Side-chain choices in a minibinder against CTP pyrophosphohydrolase

The target, CTP pyrophosphohydrolase: MKMIEVVAAIIERDGKILLAQRPAQSDQAGLWEFAGGKVEPDESQRQALVRELREELGIEATVGEYVASHQREVSGRIIHLHAWHVPDFHGTLQAHEHQALVWCSPEEALQYPLAPADIPLLEAFMALRAARPAD

The starting 65-residue binder: QLPPKEEAEFRQGLAILRMYAREIERARREAEAGDREALILYPIFRRAARRFGAKVMERYRRAQQ

Predicted complex (target, then binder):
């Protein structure tokens, strides 16, 4: 069974994370997600994430630590979704493909209608933050 | 009855909740069949559906006032 590697970015700034609203003319239109996409041949997950964020959001991202992954079988294929923390970026955010972008706390993000695949990624991120000692 | 805009938002909220219900049921069946990822995902999906469902019902209640 073929496995498809997909990356997603949990972009954080000033204690908030970035959610992106799926396009109106897309599958699951109106749901919110973490920006990302498929890993292409001959690139690492980090490289894929930098490329996807440039394409979708117009930014040059600094990819930080790995957050979590989950697998689900879809139509005879396994989608292996990987979340990475993005603690920094430069450039001005632009919604090239998404209907809207929002900055919110991780707790506030739970109140958005998130795409199902992204819910466990958010939960994992919040668990990692809760486990870290205060600086 | 709700005004047209509020009615459309409520119907959209219900459609999303139905999609969550399908994901929860799929995760439940997969977990019963021994899928380790589904065992992790099932409670996560249930919590998300409860949170969003509460929001949908609160908005509906307010729109009836």
């Amino acid at each position: 069974m073929k496995m498809i590697e997909v990356v997603a970015a949990i972009i954080e700034r000033d204690g908030k994370i970035l959610l992106a609203q799926r396009p109106a003319q897309s599958d699951q239109a109106g749901l919110w997600e973490f920006a990302g996409g498929k890993v292409e041949p001959d690139e690492s997950q980090r490289q894929a994430l930098v490329r996807e964020l440039r394409e979708e959001l117009g930014i040059e991202a600094t990819v930080g630590e790995y957050v979590a992954s989950h697998q689900r079988e879809v139509s005879g294929r396994i989608i292996h979704l990987h979340a990475w923390h993005v603690p920094d970026f430069h450039g001005t955010l632009q919604a090239h493909e998404h209907q809207a972008l929002v900055w919110c706390s991780p707790e506030e993000a739970l109140q958005y209608p998130l795409a199902p695949a992204d819910i466990p990624l958010l939960e994992a991120f919040m668990a990692l933050r809760a486990a870290r000692p205060a600086d | 009855q709700l005004p047209p805009k509020e009615e459309a938002e409520f119907r959209q909220g219900l459609a999303i909740l139905r999609m969550y219900a399908r994901e929860i049921e799929r995760a439940r069946r997969e977990a019963e069949a021994g899928d380790r990822e589904a065992l992790i995902l099932y409670p996560i999906f249930r919590r998300a559906a409860r949170r969003f469902g509460a929001k949908v019902m609160e908005r509906y209640r307010r729109a009836q006032q």

The site centres on a hydrophobic patch formed by target Leu31, Pro113, Pro116, Ile119 and Pro120, bordered by the polar His70, Arg72 and Glu123. The binder covers it with two helices, the first contributing positions 16 to 26 and the second positions 37 to 52. All structures and effects on binding are computed, not measured, and may be mistaken. Each variant is made from, and compared with, the best design so far, called the working design. Mutations are always in the binder.

Tyr20Phe removes the hydroxyl from a tyrosine that hydrogen-bonds to the backbone of target Leu114 and rests on target Ile119. The mutation is predicted to impair binding. No reliable pose emerges, but since the ring is retained, the missing hydrogen bond is the likely cause.

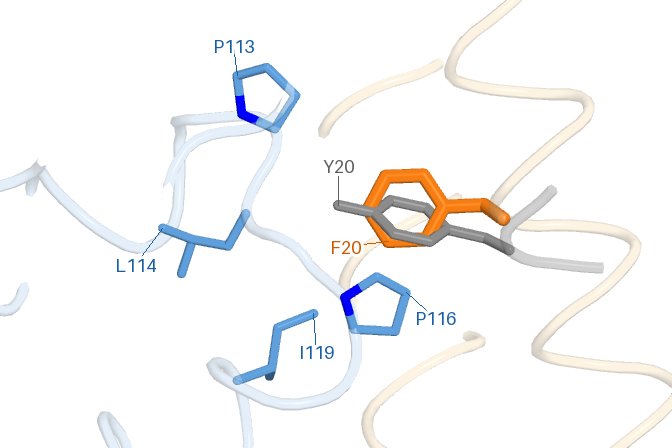
Tyr20Phe beside target Leu114 and Ile119, with the old side chain gray, the new one orange and target residues blue. In every panel, a dashed line is a polar contact in that particular model; only those that persist from model to model count as bonds in the text.

Met19Phe puts a ring in place of a flexible chain lying against target Gln28 and Leu31. Predicted binding is essentially unchanged. The phenylalanine keeps both contacts and reaches target Pro116, suggesting that extra bulk fits here but earns little.

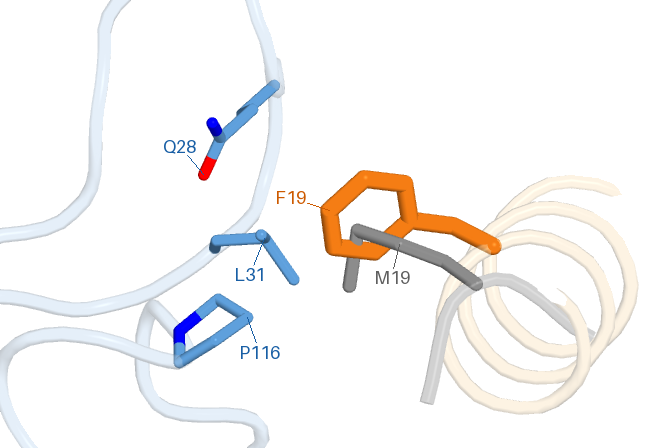
Met19Phe with target Gln28, Leu31 and Pro116.

Leu41Asp introduces an acid where leucine touches target His70 and Pro120. The modelled interface holds level. Asp41 hydrogen-bonds to the histidine and binder Phe45 picks up the proline, while binder Met19 leaves target Gln28. The new contacts may offset the lost packing.

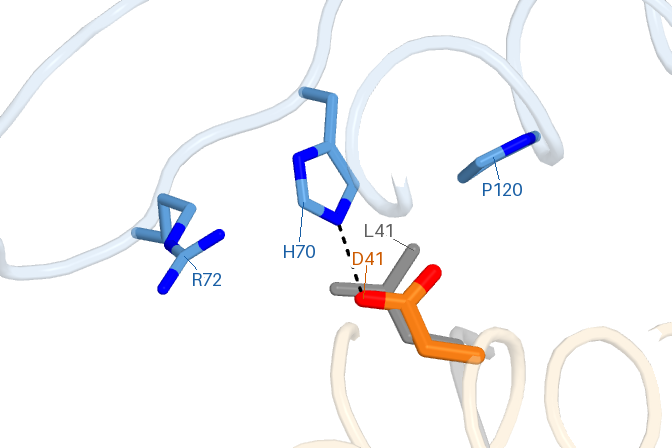
Leu41Asp with target His70 and Pro120.

Met19Ser+Glu23Trp+Glu30Asp alters the first helix. Met19 touches target Gln28 and Leu31, Glu23 forms a salt bridge with target Arg72 and meets target Pro116, and Glu30 has no steady partner. This variant underperforms in silico and cannot be placed with confidence. Lost packing, lost charge pairing or the bulky tryptophan could each contribute.

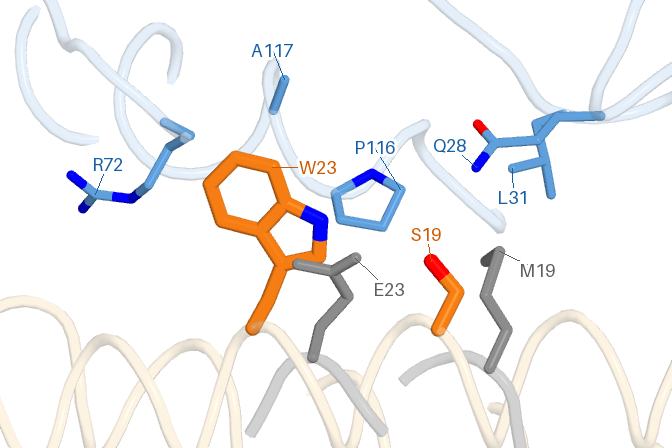
Glu23Trp and Met19Ser with target Gln28, Leu31, Arg72 and Pro116.

Glu37Ile replaces the hydrogen-bond partner of target His70 with a branched hydrocarbon. The result is a predicted loss. The pose is uncertain, but isoleucine cannot make that bond, which probably matters.

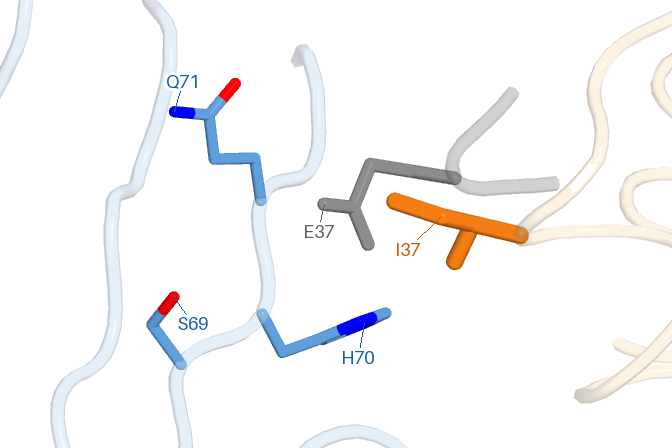
Glu37Ile near target His70 and Gln71.

Phe45Arg exchanges the ring resting on target Pro116 for a long, positive side chain. The variant is expected to be a far weaker binder. It has no dependable pose; plausibly, a charge is costly to bury against this hydrophobic patch.

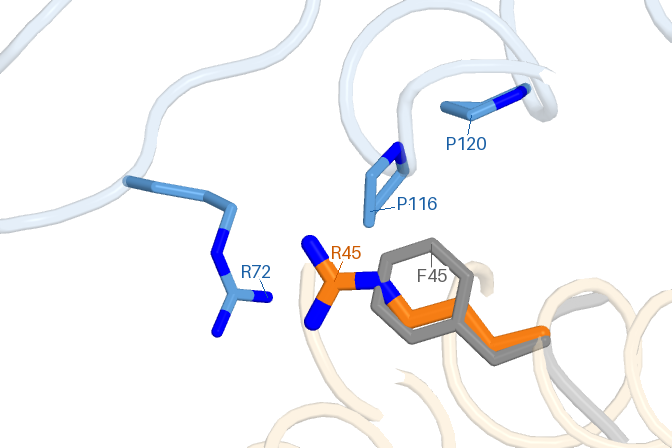
Phe45Arg laid onto the working design's pose, with target Arg72, Pro116 and Pro120.

Arg26Gly removes a side chain that hydrogen-bonds to the backbone of target Glu73 but lies near the like charge of target Arg72. The change is predicted to impair binding, and the geometry is unresolved. Losing the bond, or glycine's tendency to loosen helices, may outweigh any relief from repulsion.

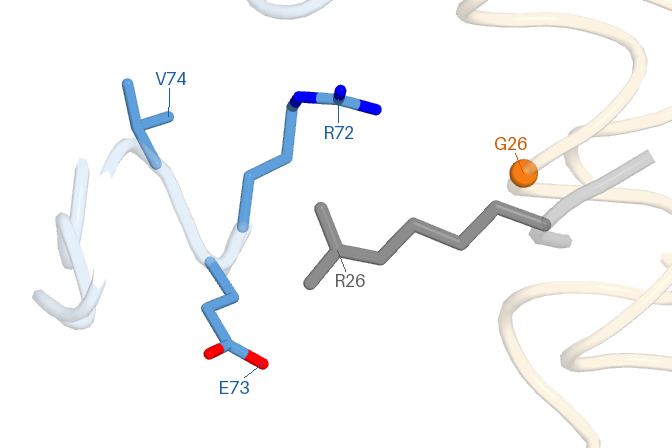
Arg26Gly beside target Arg72 and Glu73.

Leu41His offers a polar ring where leucine meets target His70 and Pro120. The variant performs about as well as the working design in silico. His41 keeps both contacts, and binder Glu37 gains a hydrogen bond to the backbone of target Gln71. Position 41 appears permissive.

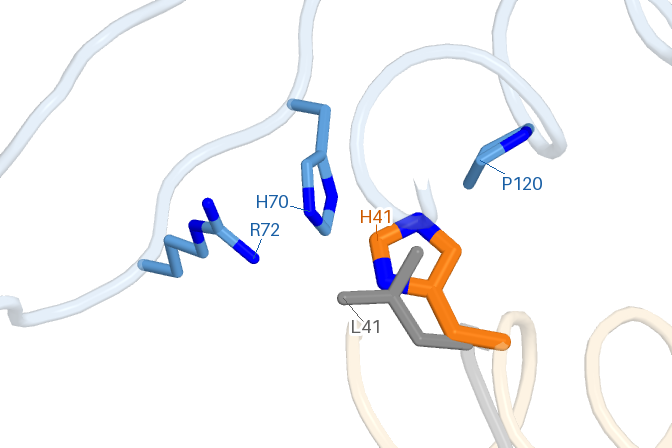
Leu41His with target His70 and Pro120.

Glu23Tyr+Leu41Glu+Phe52Tyr changes the salt-bridge partner of target Arg72, the leucine on target His70 and Pro120, and the ring on target Pro113. Predicted binding stays about the same. Tyr23 hydrogen-bonds to target Gln28, which binder Met19 releases, and lies against target Arg72 and Pro116. Glu41 hydrogen-bonds to target His70, and Tyr52 stays on its proline. The salt bridge thus seems replaceable, at least in this combination.

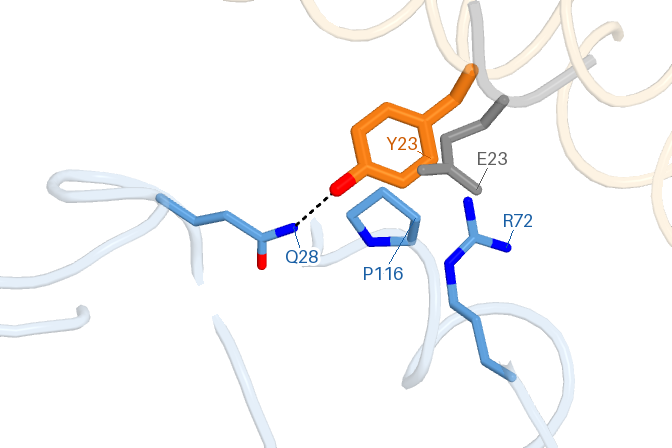
Glu23Tyr with target Gln28, Arg72 and Pro116.

Ile16Met+Leu41Lys+Ala48Val alters nonpolar residues that touch, respectively, target Leu31 and Pro113, target His70 and Pro120, and target Ile119. A weaker binder is expected. With no trustworthy pose, crowding by valine, the added charge and a poorer methionine fit cannot be told apart as causes.

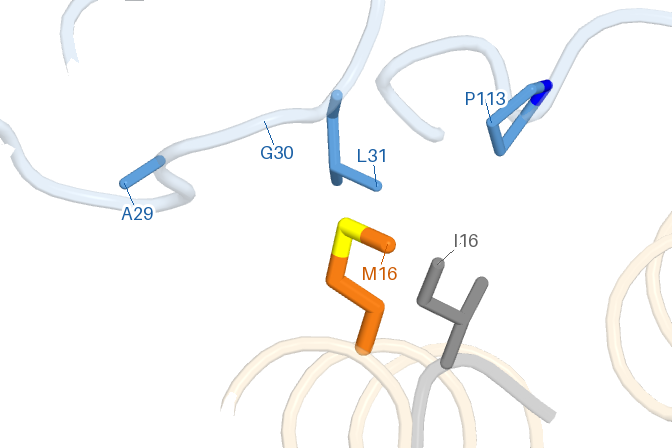
Ile16Met near target Leu31 and Pro113.

Arg26Glu reverses the charge beside target Arg72, replacing the arginine bonded to the backbone of target Glu73. The modelled interface deteriorates, and no clear arrangement emerges. Opposite charges might seem attractive here, but glutamate is shorter and cannot donate arginine's hydrogen bond, which may count for more.

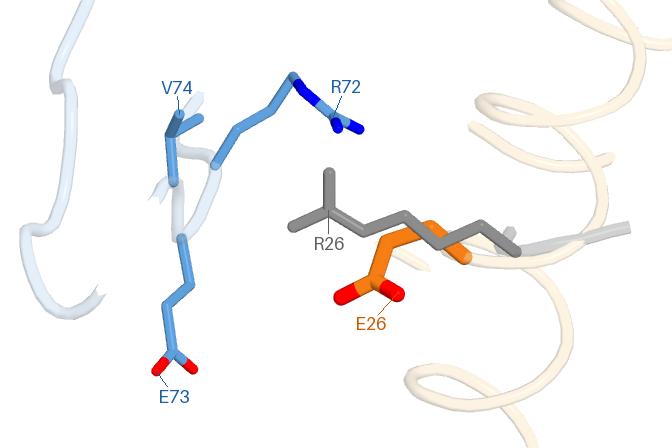
Arg26Glu beside target Arg72, Glu73 and Val74.

Ile16Met+Met19Ser+Arg47Lys changes the residues covering target Leu31 and the arginine paired with target Glu123. The predicted loss is large, and the new contacts are uncertain. Ile16Met and Met19Ser each appeared in an earlier unfavorable combination, hinting that this packing matters, although none of these mutations is tested alone.

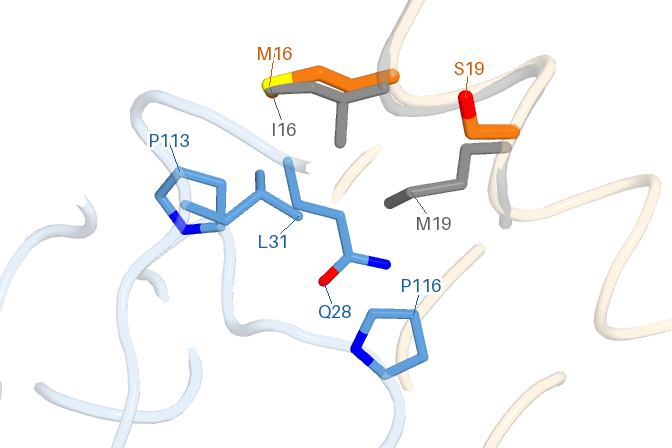
Ile16Met and Met19Ser laid onto the working design's pose, with target Gln28, Leu31 and Pro113.

Tyr20Trp enlarges the aromatic residue that meets target Ile119 and the backbone of target Leu114. It underperforms in silico, without a well-defined pose. Since phenylalanine also falls short, the position seems to need tyrosine's precisely placed hydroxyl.

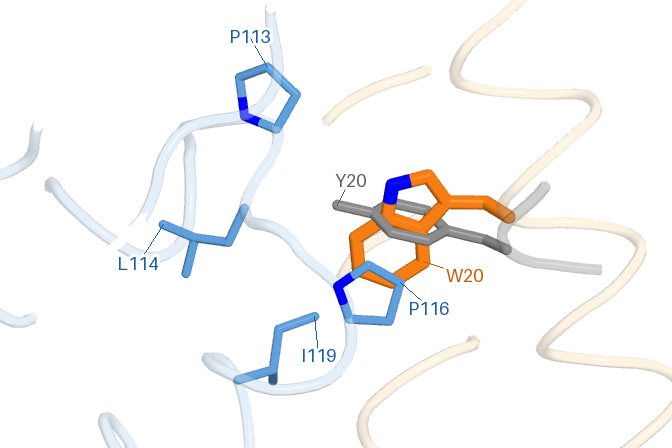
Tyr20Trp with target Leu114 and Ile119.

Phe45Tyr, still made from the starting sequence, adds a hydroxyl to the ring on target Pro116. It is predicted to improve binding and enters the working design. Tyr45 keeps that packing, hydrogen-bonds to the proline's backbone and reaches target Ile119, although binder Met19 loses target Gln28. Unlike arginine, tyrosine probably satisfies a backbone carbonyl while preserving the aromatic cover.

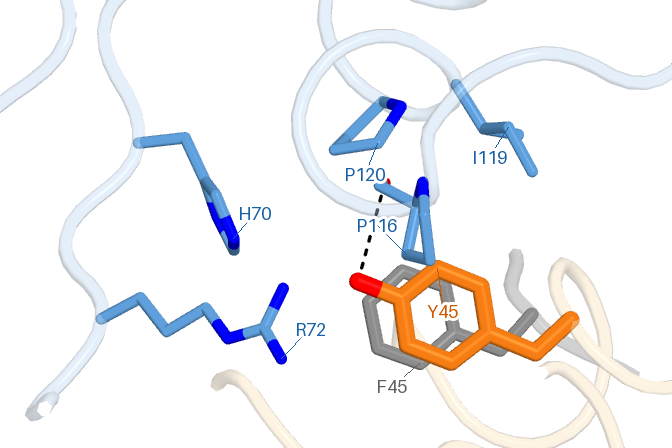
Phe45Tyr with target Pro116, Ile119 and Pro120.

Glu37Asp shortens the acid bonded to target His70 by one methylene. The modelled interface deteriorates. Asp37 finds no lasting partner, and binder Tyr45 loses its backbone hydrogen bond. Together with the isoleucine result, this suggests that position 37 needs both polarity and reach.

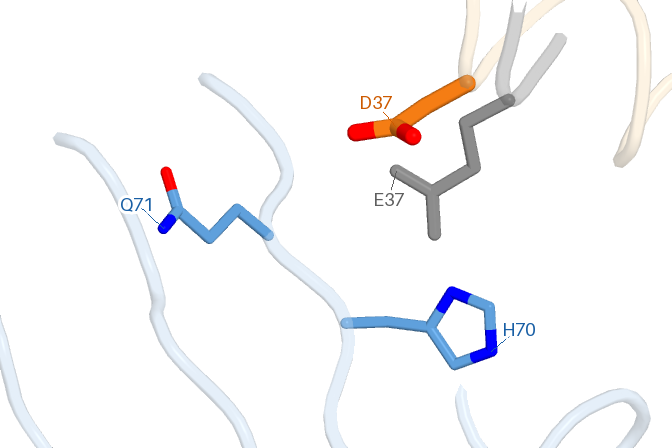
Glu37Asp near target His70 and Gln71.

Arg26Glu is now tested alongside Tyr45, again replacing the arginine near target Arg72 and bonded to target Glu73. Once more a weaker binder is expected. Glu26 only grazes target Arg72, binder Met19 loses target Pro116, and Tyr45 gives up both its hydrogen bond and target Ile119. The effect appears to spread across the interface.

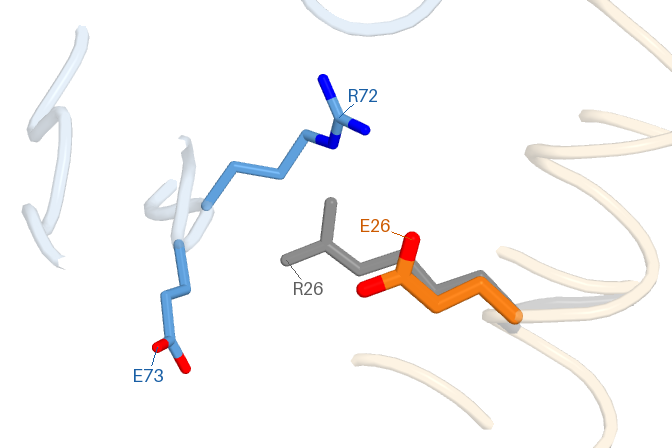
Arg26Glu with target Arg72 and Glu73.

Ile44Lys places a positive charge where isoleucine leans on target Glu123. There is no clear predicted change, so Ile44 stays. Lysine keeps the contact and adds a salt bridge, but such pairs often barely repay the cost of shedding water, which may be the case here.

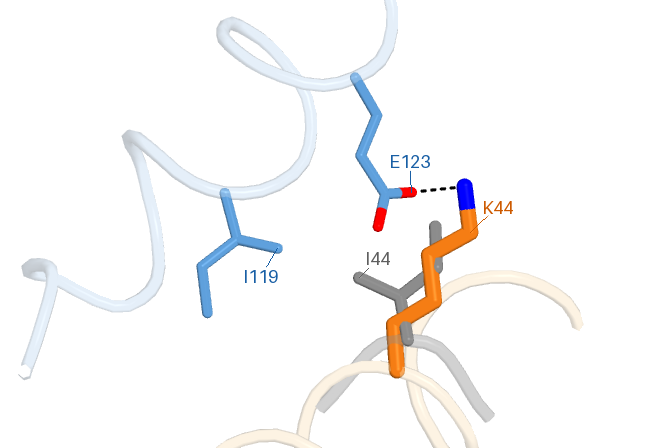
Ile44Lys with target Ile119 and Glu123.

Gln12His+Ala15Glu+Phe52Tyr changes a glutamine that brushes target Ala29 and Gly30, an alanine with no steady contact, and the ring on target Pro113. The variant far outperforms the working design in silico and replaces it. Tyr52 touches target Tyr112 as well as Pro113, while His12 and Glu15 make no persistent contacts. Binder Tyr20 and Ala48 regain target Ile119, and Tyr20 leaves target Pro113. Better seating may contribute, but these shifts do not readily explain so large a gain. No single mutation can be credited, particularly as Phe52Tyr also appeared in a neutral combination.

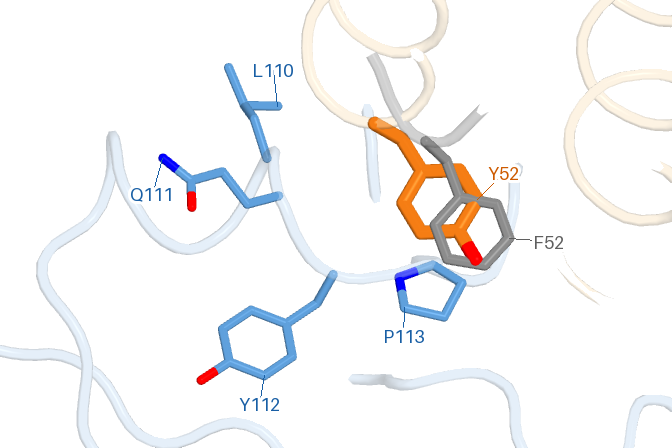
Phe52Tyr with target Tyr112 and Pro113.

Arg51Val substitutes a compact hydrophobe for the arginine lying against target Leu110. The outcome is a predicted gain, and the mutation is kept. Val51 touches target Leu110 and Gln111, and binder Arg47 now also reaches that leucine. A small nonpolar group probably suits this surface better than a long, charged one.

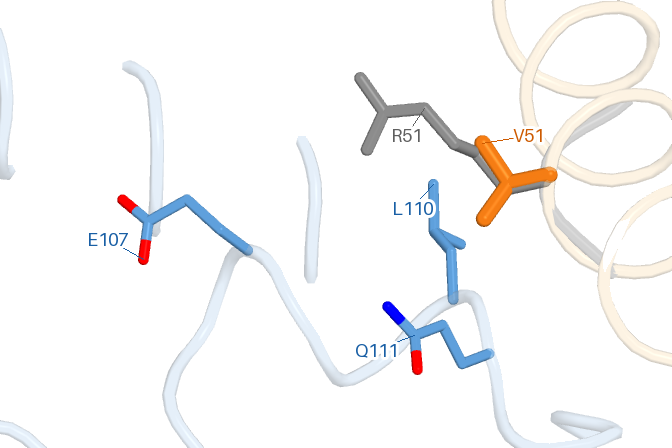
Arg51Val with target Leu110 and Gln111.

The best design overall carries Gln12His+Ala15Glu+Phe45Tyr+Arg51Val+Phe52Tyr. Its interface is modelled with confidence, and it is expected to be a far stronger binder than the start.

Its sequence is: QLPPKEEAEFRHGLEILRMYAREIERARREAEAGDREALILYPIYRRAARVYGAKVMERYRRAQQ

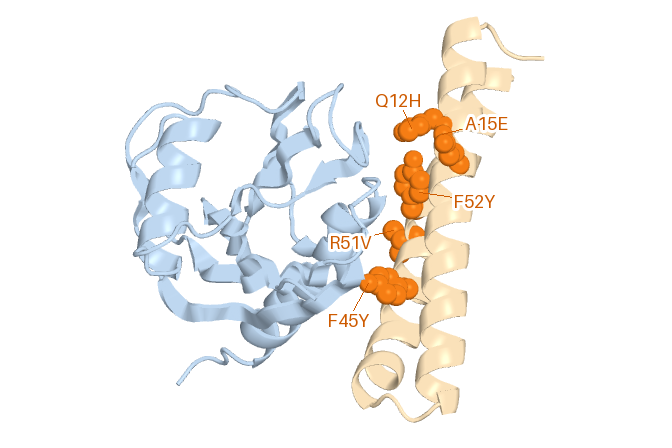
The final complex, with the target pale blue, the binder pale orange and side chains that differ from the start as orange spheres.

For this target, the predictions favor tyrosines at binder positions 20 and 45, which cover the hydrophobic patch while hydrogen-bonding to the backbone of target Leu114 and Pro116. Around them they favor nonpolar packing, including a compact valine at 51. Ile16, Met19 and Ala48 contribute such packing, though the case for keeping them rests on combined mutations, and His12, Glu15 and Tyr52 are supported only as a set.

At the rim, the predictions favor a full-length glutamate at 37 for target His70 and arginine at 26, although the final model lacks that arginine's backbone hydrogen bond and leaves its value partly unexplained. Binder Glu23 and Arg47 retain salt bridges to target Arg72 and Glu123, while positions 41 and 44 tolerate some polar replacements. The changes to avoid are arginine at 45, phenylalanine or tryptophan at 20, a shorter or nonpolar residue at 37, and glycine or glutamate at 26.